# Mutating a minibinder against CinA

The starting design is a helical minibinder of 76 residues, set against damage-inducible protein CinA from Chitinophagaceae. All structures and binding outcomes described here are computed, not measured.

Target sequence: MLLKSPETMYPVEKINLLKDMLVQHHETIAVAESVTAGHVQAALSQATGAAQFFQGGITAYNLGQKARHLFVEPIEAEACNSVSPAVAAQMALQVARNFSASYGLGITGYAAKMPEKHIDTVFAFYAIACNDQVIKAGRITVGEQEGMEVQLYYTEHLLDALLECCQHTYTSR

Starting binder sequence: DDDDDDDYERFLKLRKTPSYQKKFREFVLFVRDNGRNADFEDFERYLRKTSDDSEDDIELMLKFFKKRMKLLQRPV

Predicted starting complex, target first:
Amino acid sequence: MLLKSPETMYPVEKINLLKDMLVQHHETIAVAESVTAGHVQAALSQATGAAQFFQGGITAYNLGQKARHLFVEPIEAEACNSVSPAVAAQMALQVARNFSASYGLGITGYAAKMPEKHIDTVFAFYAIACNDQVIKAGRITVGEQEGMEVQLYYTEHLLDALLECCQHTYTSR
Amino acid sequence: DDDDDDDYERFLKLRKTPSYQKKFREFVLFVRDNGRNADFEDFERYLRKTSDDSEDDIELMLKFFKKRMKLLQRPV
Repeated sequence: MLLKSPETMYPVEKINLLKDMLVQHHETIAVAESVTAGHVQAALSQATGAAQFFQGGITAYNLGQKARHLFVEPIEAEACNSVSPAVAAQMALQVARNFSASYGLGITGYAAKMPEKHIDTVFAFYAIACNDQVIKAGRITVGEQEGMEVQLYYTEHLLDALLECCQHTYTSR
Repeated sequence: DDDDDDDYERFLKLRKTPSYQKKFREFVLFVRDNGRNADFEDFERYLRKTSDDSEDDIELMLKFFKKRMKLLQRPV
């Protein structure tokens, strides 16, 4: 599997549409990543004038770092290896607060199977928070792909979910 | 047996309260600010001095926070 060039790795037109919608409404966004390892942040940064809406983010790659930087409560999270809807929600809510952003995105999951932990499918949980509430959440399942293709798939799925939230909020009124 | 099960069920309710959430944030910040030299007894003293929660709830908070001290000091 070969990496695509930067201009085809991320859906830049979709990202610019998101940027234009958010900037028009004076909204900003921050992201908290784990499995995607900075791909969501990199994707958002591709917008022309990204600094107008993208506040930044964090990659918290283990439970201790999620607890330290995102205040993820570790007692139940440890049992699921930090991969649960509740952890994604906590990440999204807290990263918005950390960066004083309107929107927070959180994602935690797997980019490869882990048979020793009985993880036979590749999946992630995500959440989108706005105004201290989770407004969208879900599970993304991937078939036979592993590694960076999975990270890119999660990234685009999260961008699509955000676009759906924005269209619902800004065009249905 | 019964203490651990009752404690966990009480914890699930307690964790939803604003008081628990505030105290957990304070605990995390305490460990970050003091690093690997953080002493749980110092946080315990602080919580007992400043909390308006019931003694039973304070004990439950401290029980669960103590179990996570190393995770926060040496994250994995």

Binder helix 1 lies against target I75 and E76. Helix 2 covers target R68 and F71 through P74, with binder F24 spanning the latter stretch. Helix 4 runs from target I75 toward L63, and the binder's tail forms backbone hydrogen bonds with target L63 and G64.

Mutations always refer to the binder. Each design is made from, and compared with, the best so far, called the reference.

## R68P+V76Q

What happens with proline in helix 4 and glutamine at the tail's tip? The design is a better predicted binder and becomes the reference. Binder P68 still touches target P74 and I75 but gives up arginine's salt bridge to target E78, while binder Q76 keeps the backbone hydrogen bonds. Binder K67 gains contact with target I75, though binder Y20 loses its hydrogen bond to target E73 and binder L71 leaves target P74. These contacts do not readily explain the gain.

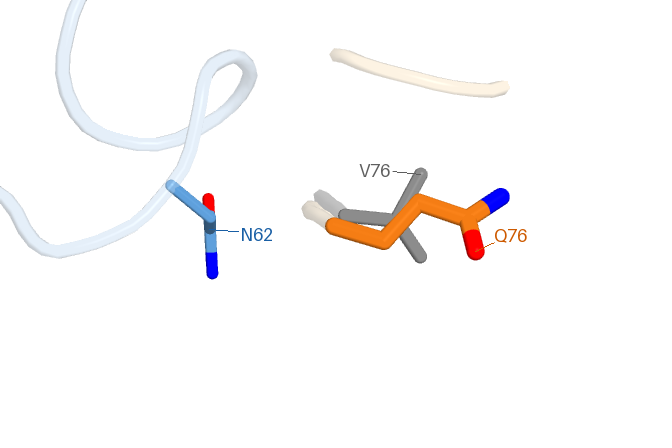
V76Q beside target N62, with the old side chain gray, the new one orange and the target blue. The close-ups each come from a single predicted structure, whose polar contacts are dashed; a bond that most other predictions lack is treated as absent in the text.

## L71D+P75H

How do aspartate in helix 4 and histidine in the tail fare? They are predicted to be very harmful, leaving no reliable placement for the binder. In the reference, binder L71 rests on target L63 and G64, and binder P75 on target G64, Q65 and R68. Burying a charge in leucine's place is probably costly, though losing the rigid proline may also matter.

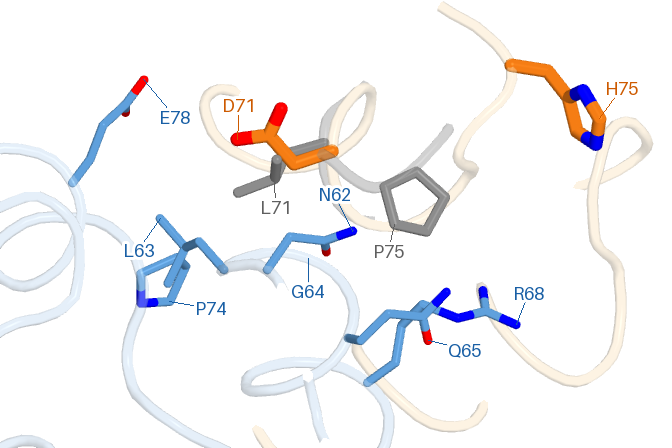
L71D+P75H laid onto the earlier pose, with target L63, G64, Q65, R68 and P74.

## L12F+R25I

What comes of phenylalanine in helix 1 and isoleucine in helix 2? The pair is predicted to be harmless but brings no gain, so the reference stays. Binder F12 loses leucine's contact with target E76. Binder I25 still meets target F71 but cannot hydrogen-bond to target Q94. Removing a positive charge near target R97 may offset that loss.

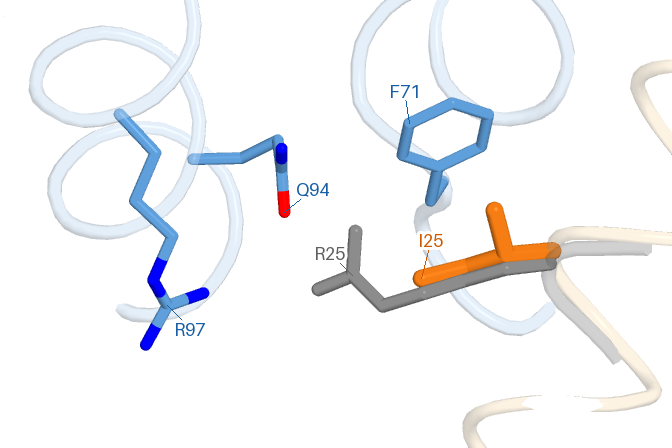
R25I with target F71, Q94 and R97.

## R15T+P68T

Do threonines at these sites change anything? They are predicted to be helpful, and this design becomes the reference. Binder T15 touches target E73 in place of arginine's salt bridge to target E76, which binder K16 takes over. Binder T68 stays on target P74 and I75, and may suit a helix better than proline does. Binder Y8 gains contact with target I75 as binder K67 withdraws, and binder F11 reaches target E73. Neither mutation can be credited alone.

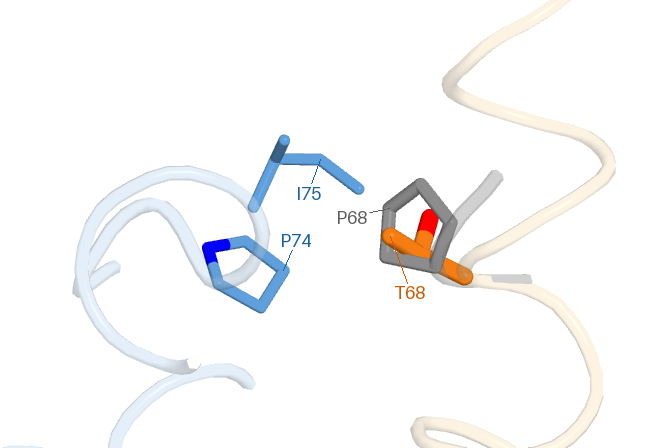
P68T with target P74 and I75.

## R25K+Q76N

What about swaps that keep each residue's chemical class? The result is a poorer predicted binder. Binder K25 retains target F71 but loses the hydrogen bond to target Q94. Binder N76 only grazes target N62, without the backbone bonds to target L63 and G64, and binder P75 leaves target Q65 and R68. The tail appears to loosen.

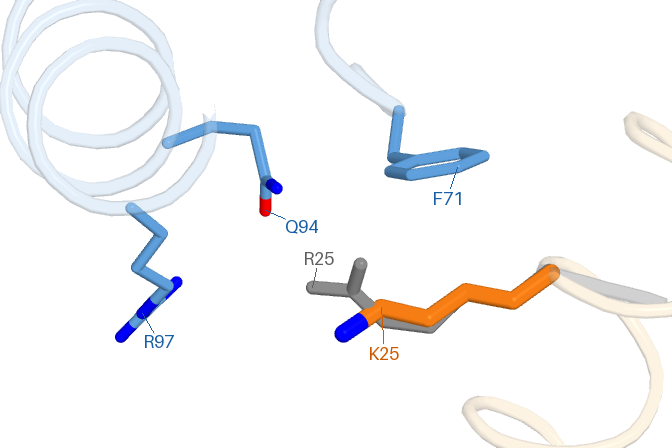
R25K with target F71, Q94 and R97.

## Y20M+R25E

How does helix 2 take methionine and a charge reversal? The combination is predicted to be strongly harmful. In the current reference, binder Y20 again hydrogen-bonds to target E73, whereas methionine finds no lasting contact. Binder E25 stays on target F71 but loses target Q94, and binder K16 loses its salt bridge. Any attraction between the glutamate and target R97 seems insufficient to compensate.

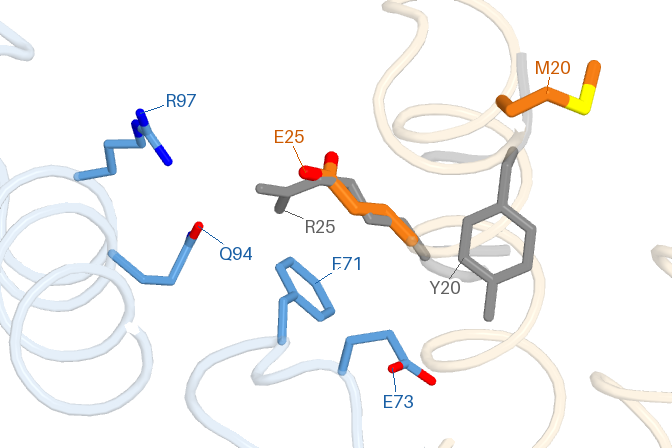
Y20M+R25E with target F71, E73, Q94 and R97.

## F24D+R25M

What if neighbors in helix 2 become aspartate and methionine? This is a far poorer predicted binder, with no dependable bound arrangement. Binder F24 normally lies across target F71, V72, E73 and P74. Aspartate removes that broad nonpolar surface and brings negative charge near target E73, a likely cause, although replacing binder R25 may contribute.

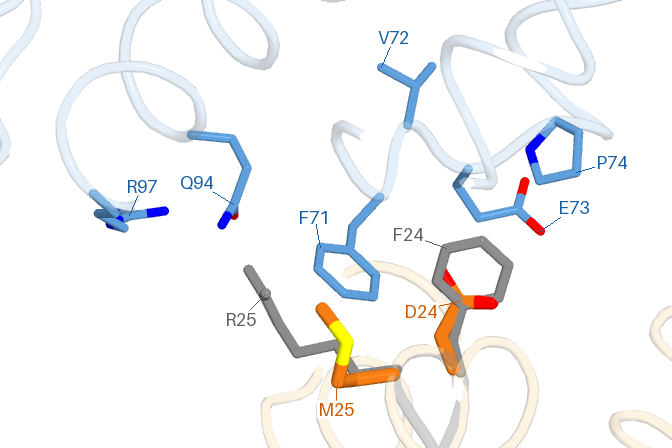
F24D+R25M laid onto the earlier pose, with target F71 through P74, Q94 and R97.

## Y20S+L71I

Where do a small serine and an isomer of leucine lead? They give a poorer predicted binder. Binder S20 has a hydroxyl but seems too short to reach target E73 as tyrosine does. Binder I71 keeps target L63 and P74 but loses target G64, and binder P75 slips off target G64, Q65 and R68.

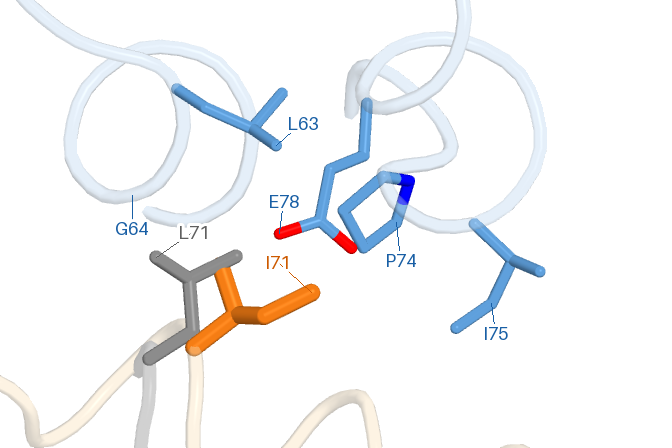
L71I with target L63, G64, P74, I75 and E78.

## Y8M+K67V

What is the effect of methionine and valine around target I75? The pair is predicted to be harmless, about level with the reference, and is not carried forward. Binder M8 contacts target I75 as tyrosine does, and binder V67 settles against it where lysine only brushes it. Nonpolar contact here apparently needs no aromatic ring at binder position 8.

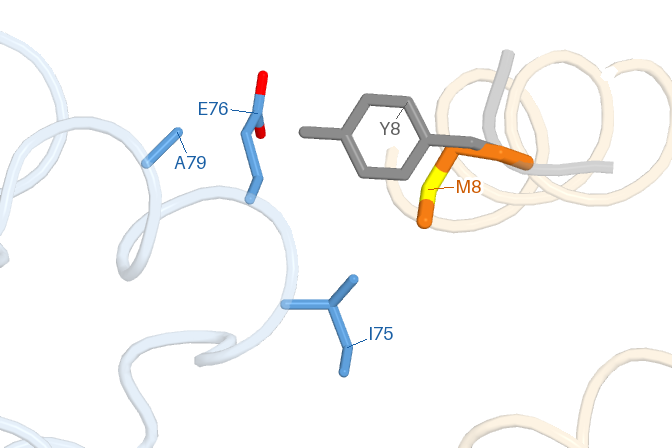
Y8M with target I75, E76 and A79.

## F11Y+Q76W

How do an added hydroxyl and a bulky final residue perform? Together they are predicted to be harmful. Binder Y11 keeps target E73 and I75 and adds a hydrogen bond to the glutamate. However, binder W76 loses the backbone bonds and merely skims target N62, while binder L71 leaves target L63 and G64. The losses near the tail plausibly outweigh the new bond.

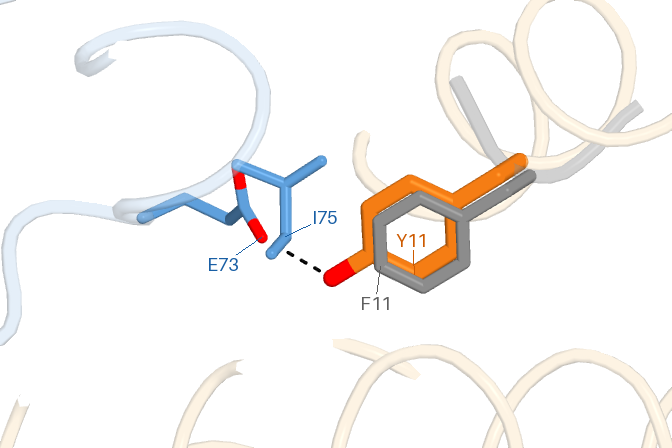
F11Y with target E73 and I75.

## T68V+Q76N

And if valine replaces threonine while the last side chain shortens? A poorer predicted binder results. Binder V68 preserves the contacts with target P74 and I75. Binder N76 lies against target N62 but again lacks the backbone bonds, and binder L71 and P75 both lose target G64. The recurring pattern points toward the asparagine, without isolating it.

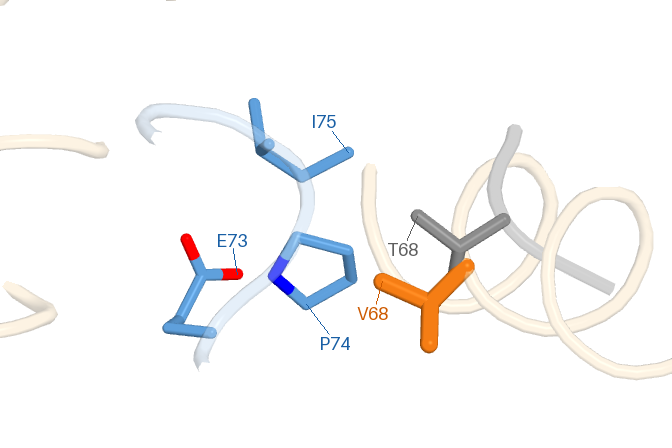
T68V with target E73, P74 and I75.

## F11L+Q76V

What follows from leucine in helix 1 and a return to the terminal valine? The change is predicted to be harmful. Binder L11 holds target I75 but no longer reaches target E73, and contact with target P74 passes from binder T68 to binder F64. Binder V76 keeps the backbone bonds, so the missing ring may be responsible, though glutamine could offer something the contacts do not show.

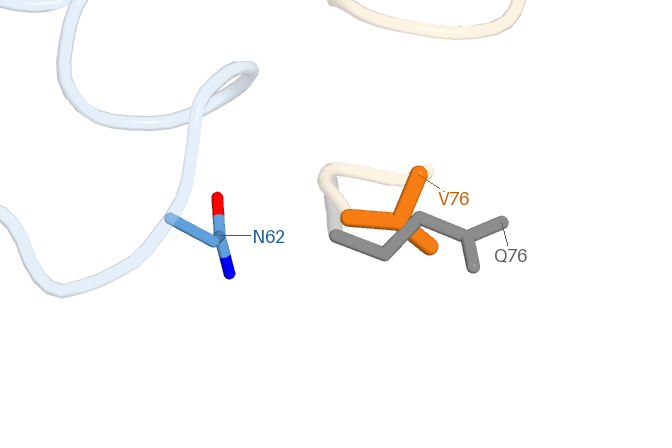
Q76V beside target N62.

## T68L+L71N

How does helix 4 respond to gaining one leucine and losing another? The design is a much poorer predicted binder. Binder L68 maintains contact with target P74 and I75. Binder N71, however, hardly reaches target G64 and loses target L63 and P74, suggesting that this nonpolar patch is badly served by a small amide.

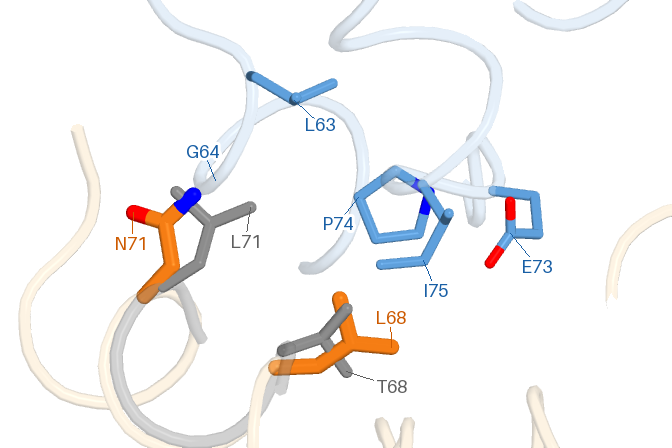
T68L+L71N with target L63, G64, E73, P74 and I75.

## Y8M+L72W

What does methionine in helix 1 do alongside tryptophan in helix 4? This pairing is predicted to be severely harmful. Binder M8 still touches target I75, and its earlier tolerance casts suspicion on the tryptophan. Binder L72 sits against target A67 with a backbone hydrogen bond to target R68; tryptophan touches both but bonds to the backbone of target G64 instead. Binder L71 loses target L63 and G64, and binder P75 also loses the glycine, perhaps crowded out by the large ring.

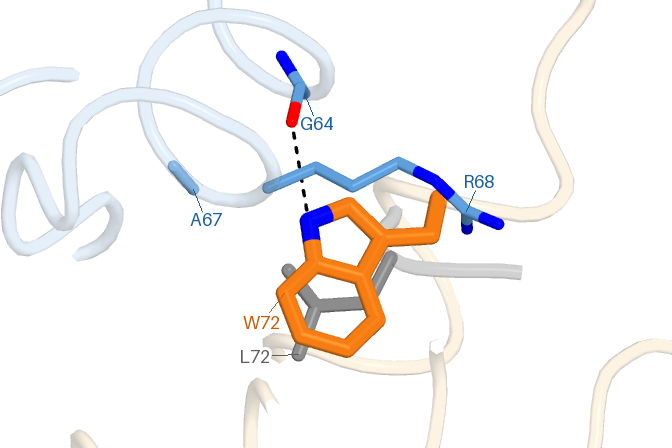
L72W with target G64, A67 and R68.

## F24M+L71E

What about methionine in helix 2 with glutamate in helix 4? They make a far poorer predicted binder, whose position on the target is uncertain. The ring covering target F71 through P74 is gone, and a charge replaces the leucine against target L63, G64 and P74. Either could be costly.

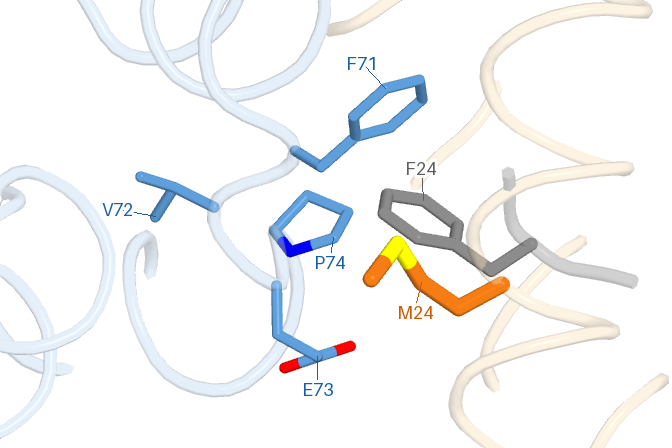
F24M with target F71, V72, E73 and P74.

## L12E+Y20I

How do glutamate in helix 1 and isoleucine in helix 2 fare? They are predicted to be very harmful, and no trustworthy pose emerges. Binder L12 normally touches target E76, which might repel a glutamate, while isoleucine cannot reproduce the hydrogen bond from binder Y20 to target E73.

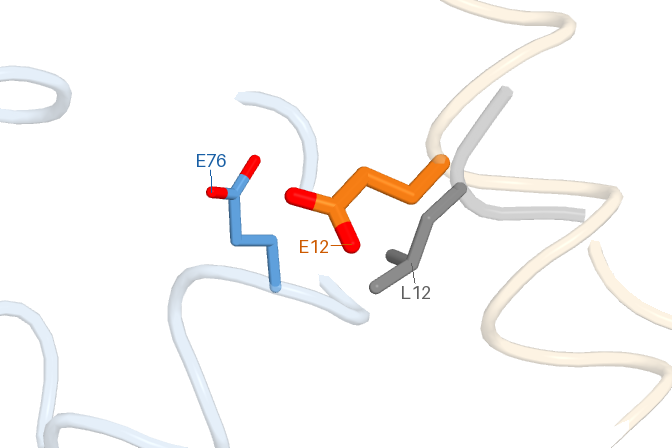
L12E beside target E76.

## The resulting design and the target's preferences

The best design carries R15T+R68T+V76Q relative to the start, reached through R68P+V76Q and then R15T+P68T. It is a far better predicted binder than the starting design, and its interface is modelled with confidence.

Final binder sequence: DDDDDDDYERFLKLTKTPSYQKKFREFVLFVRDNGRNADFEDFERYLRKTSDDSEDDIELMLKFFKKTMKLLQRPQ

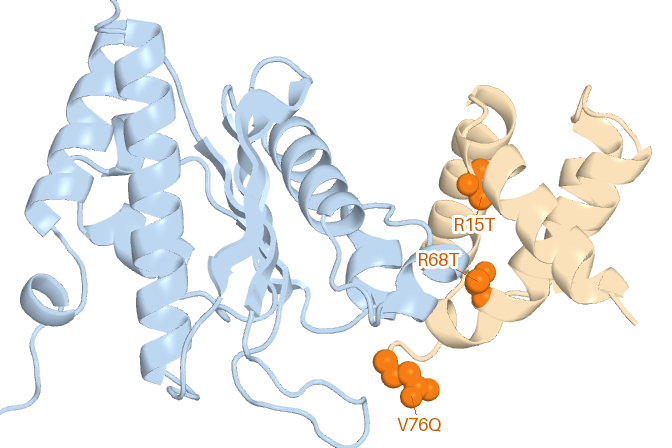
The final complex, with the target pale blue, the binder pale orange and side chains that differ from the start as orange spheres.

Because mutations come in pairs, preferences at single positions are inferences. The predictions favor a nonpolar center: phenylalanine at binder position 24 across target F71 through P74, and leucines at binder positions 71 and 72 against target L63 and A67, respectively. Around it, they favor binder F11 and Y20 on target E73, with tyrosine supplying a hydrogen bond, and threonines at binder positions 15 and 68, with binder K16 pairing with target E76. The favored tail keeps binder P75 in place and its backbone bonded to target L63 and G64, as glutamine or valine at binder position 76 allows.

Binder positions 8 and 67 appear tolerant of nonpolar replacements, as does position 25 of isoleucine. The predictions disfavor designs with charged or polar residues at binder positions 24 or 71, an acid facing target E76, loss of binder Y20, tryptophan at binder position 72, or asparagine or tryptophan at the tail's tip.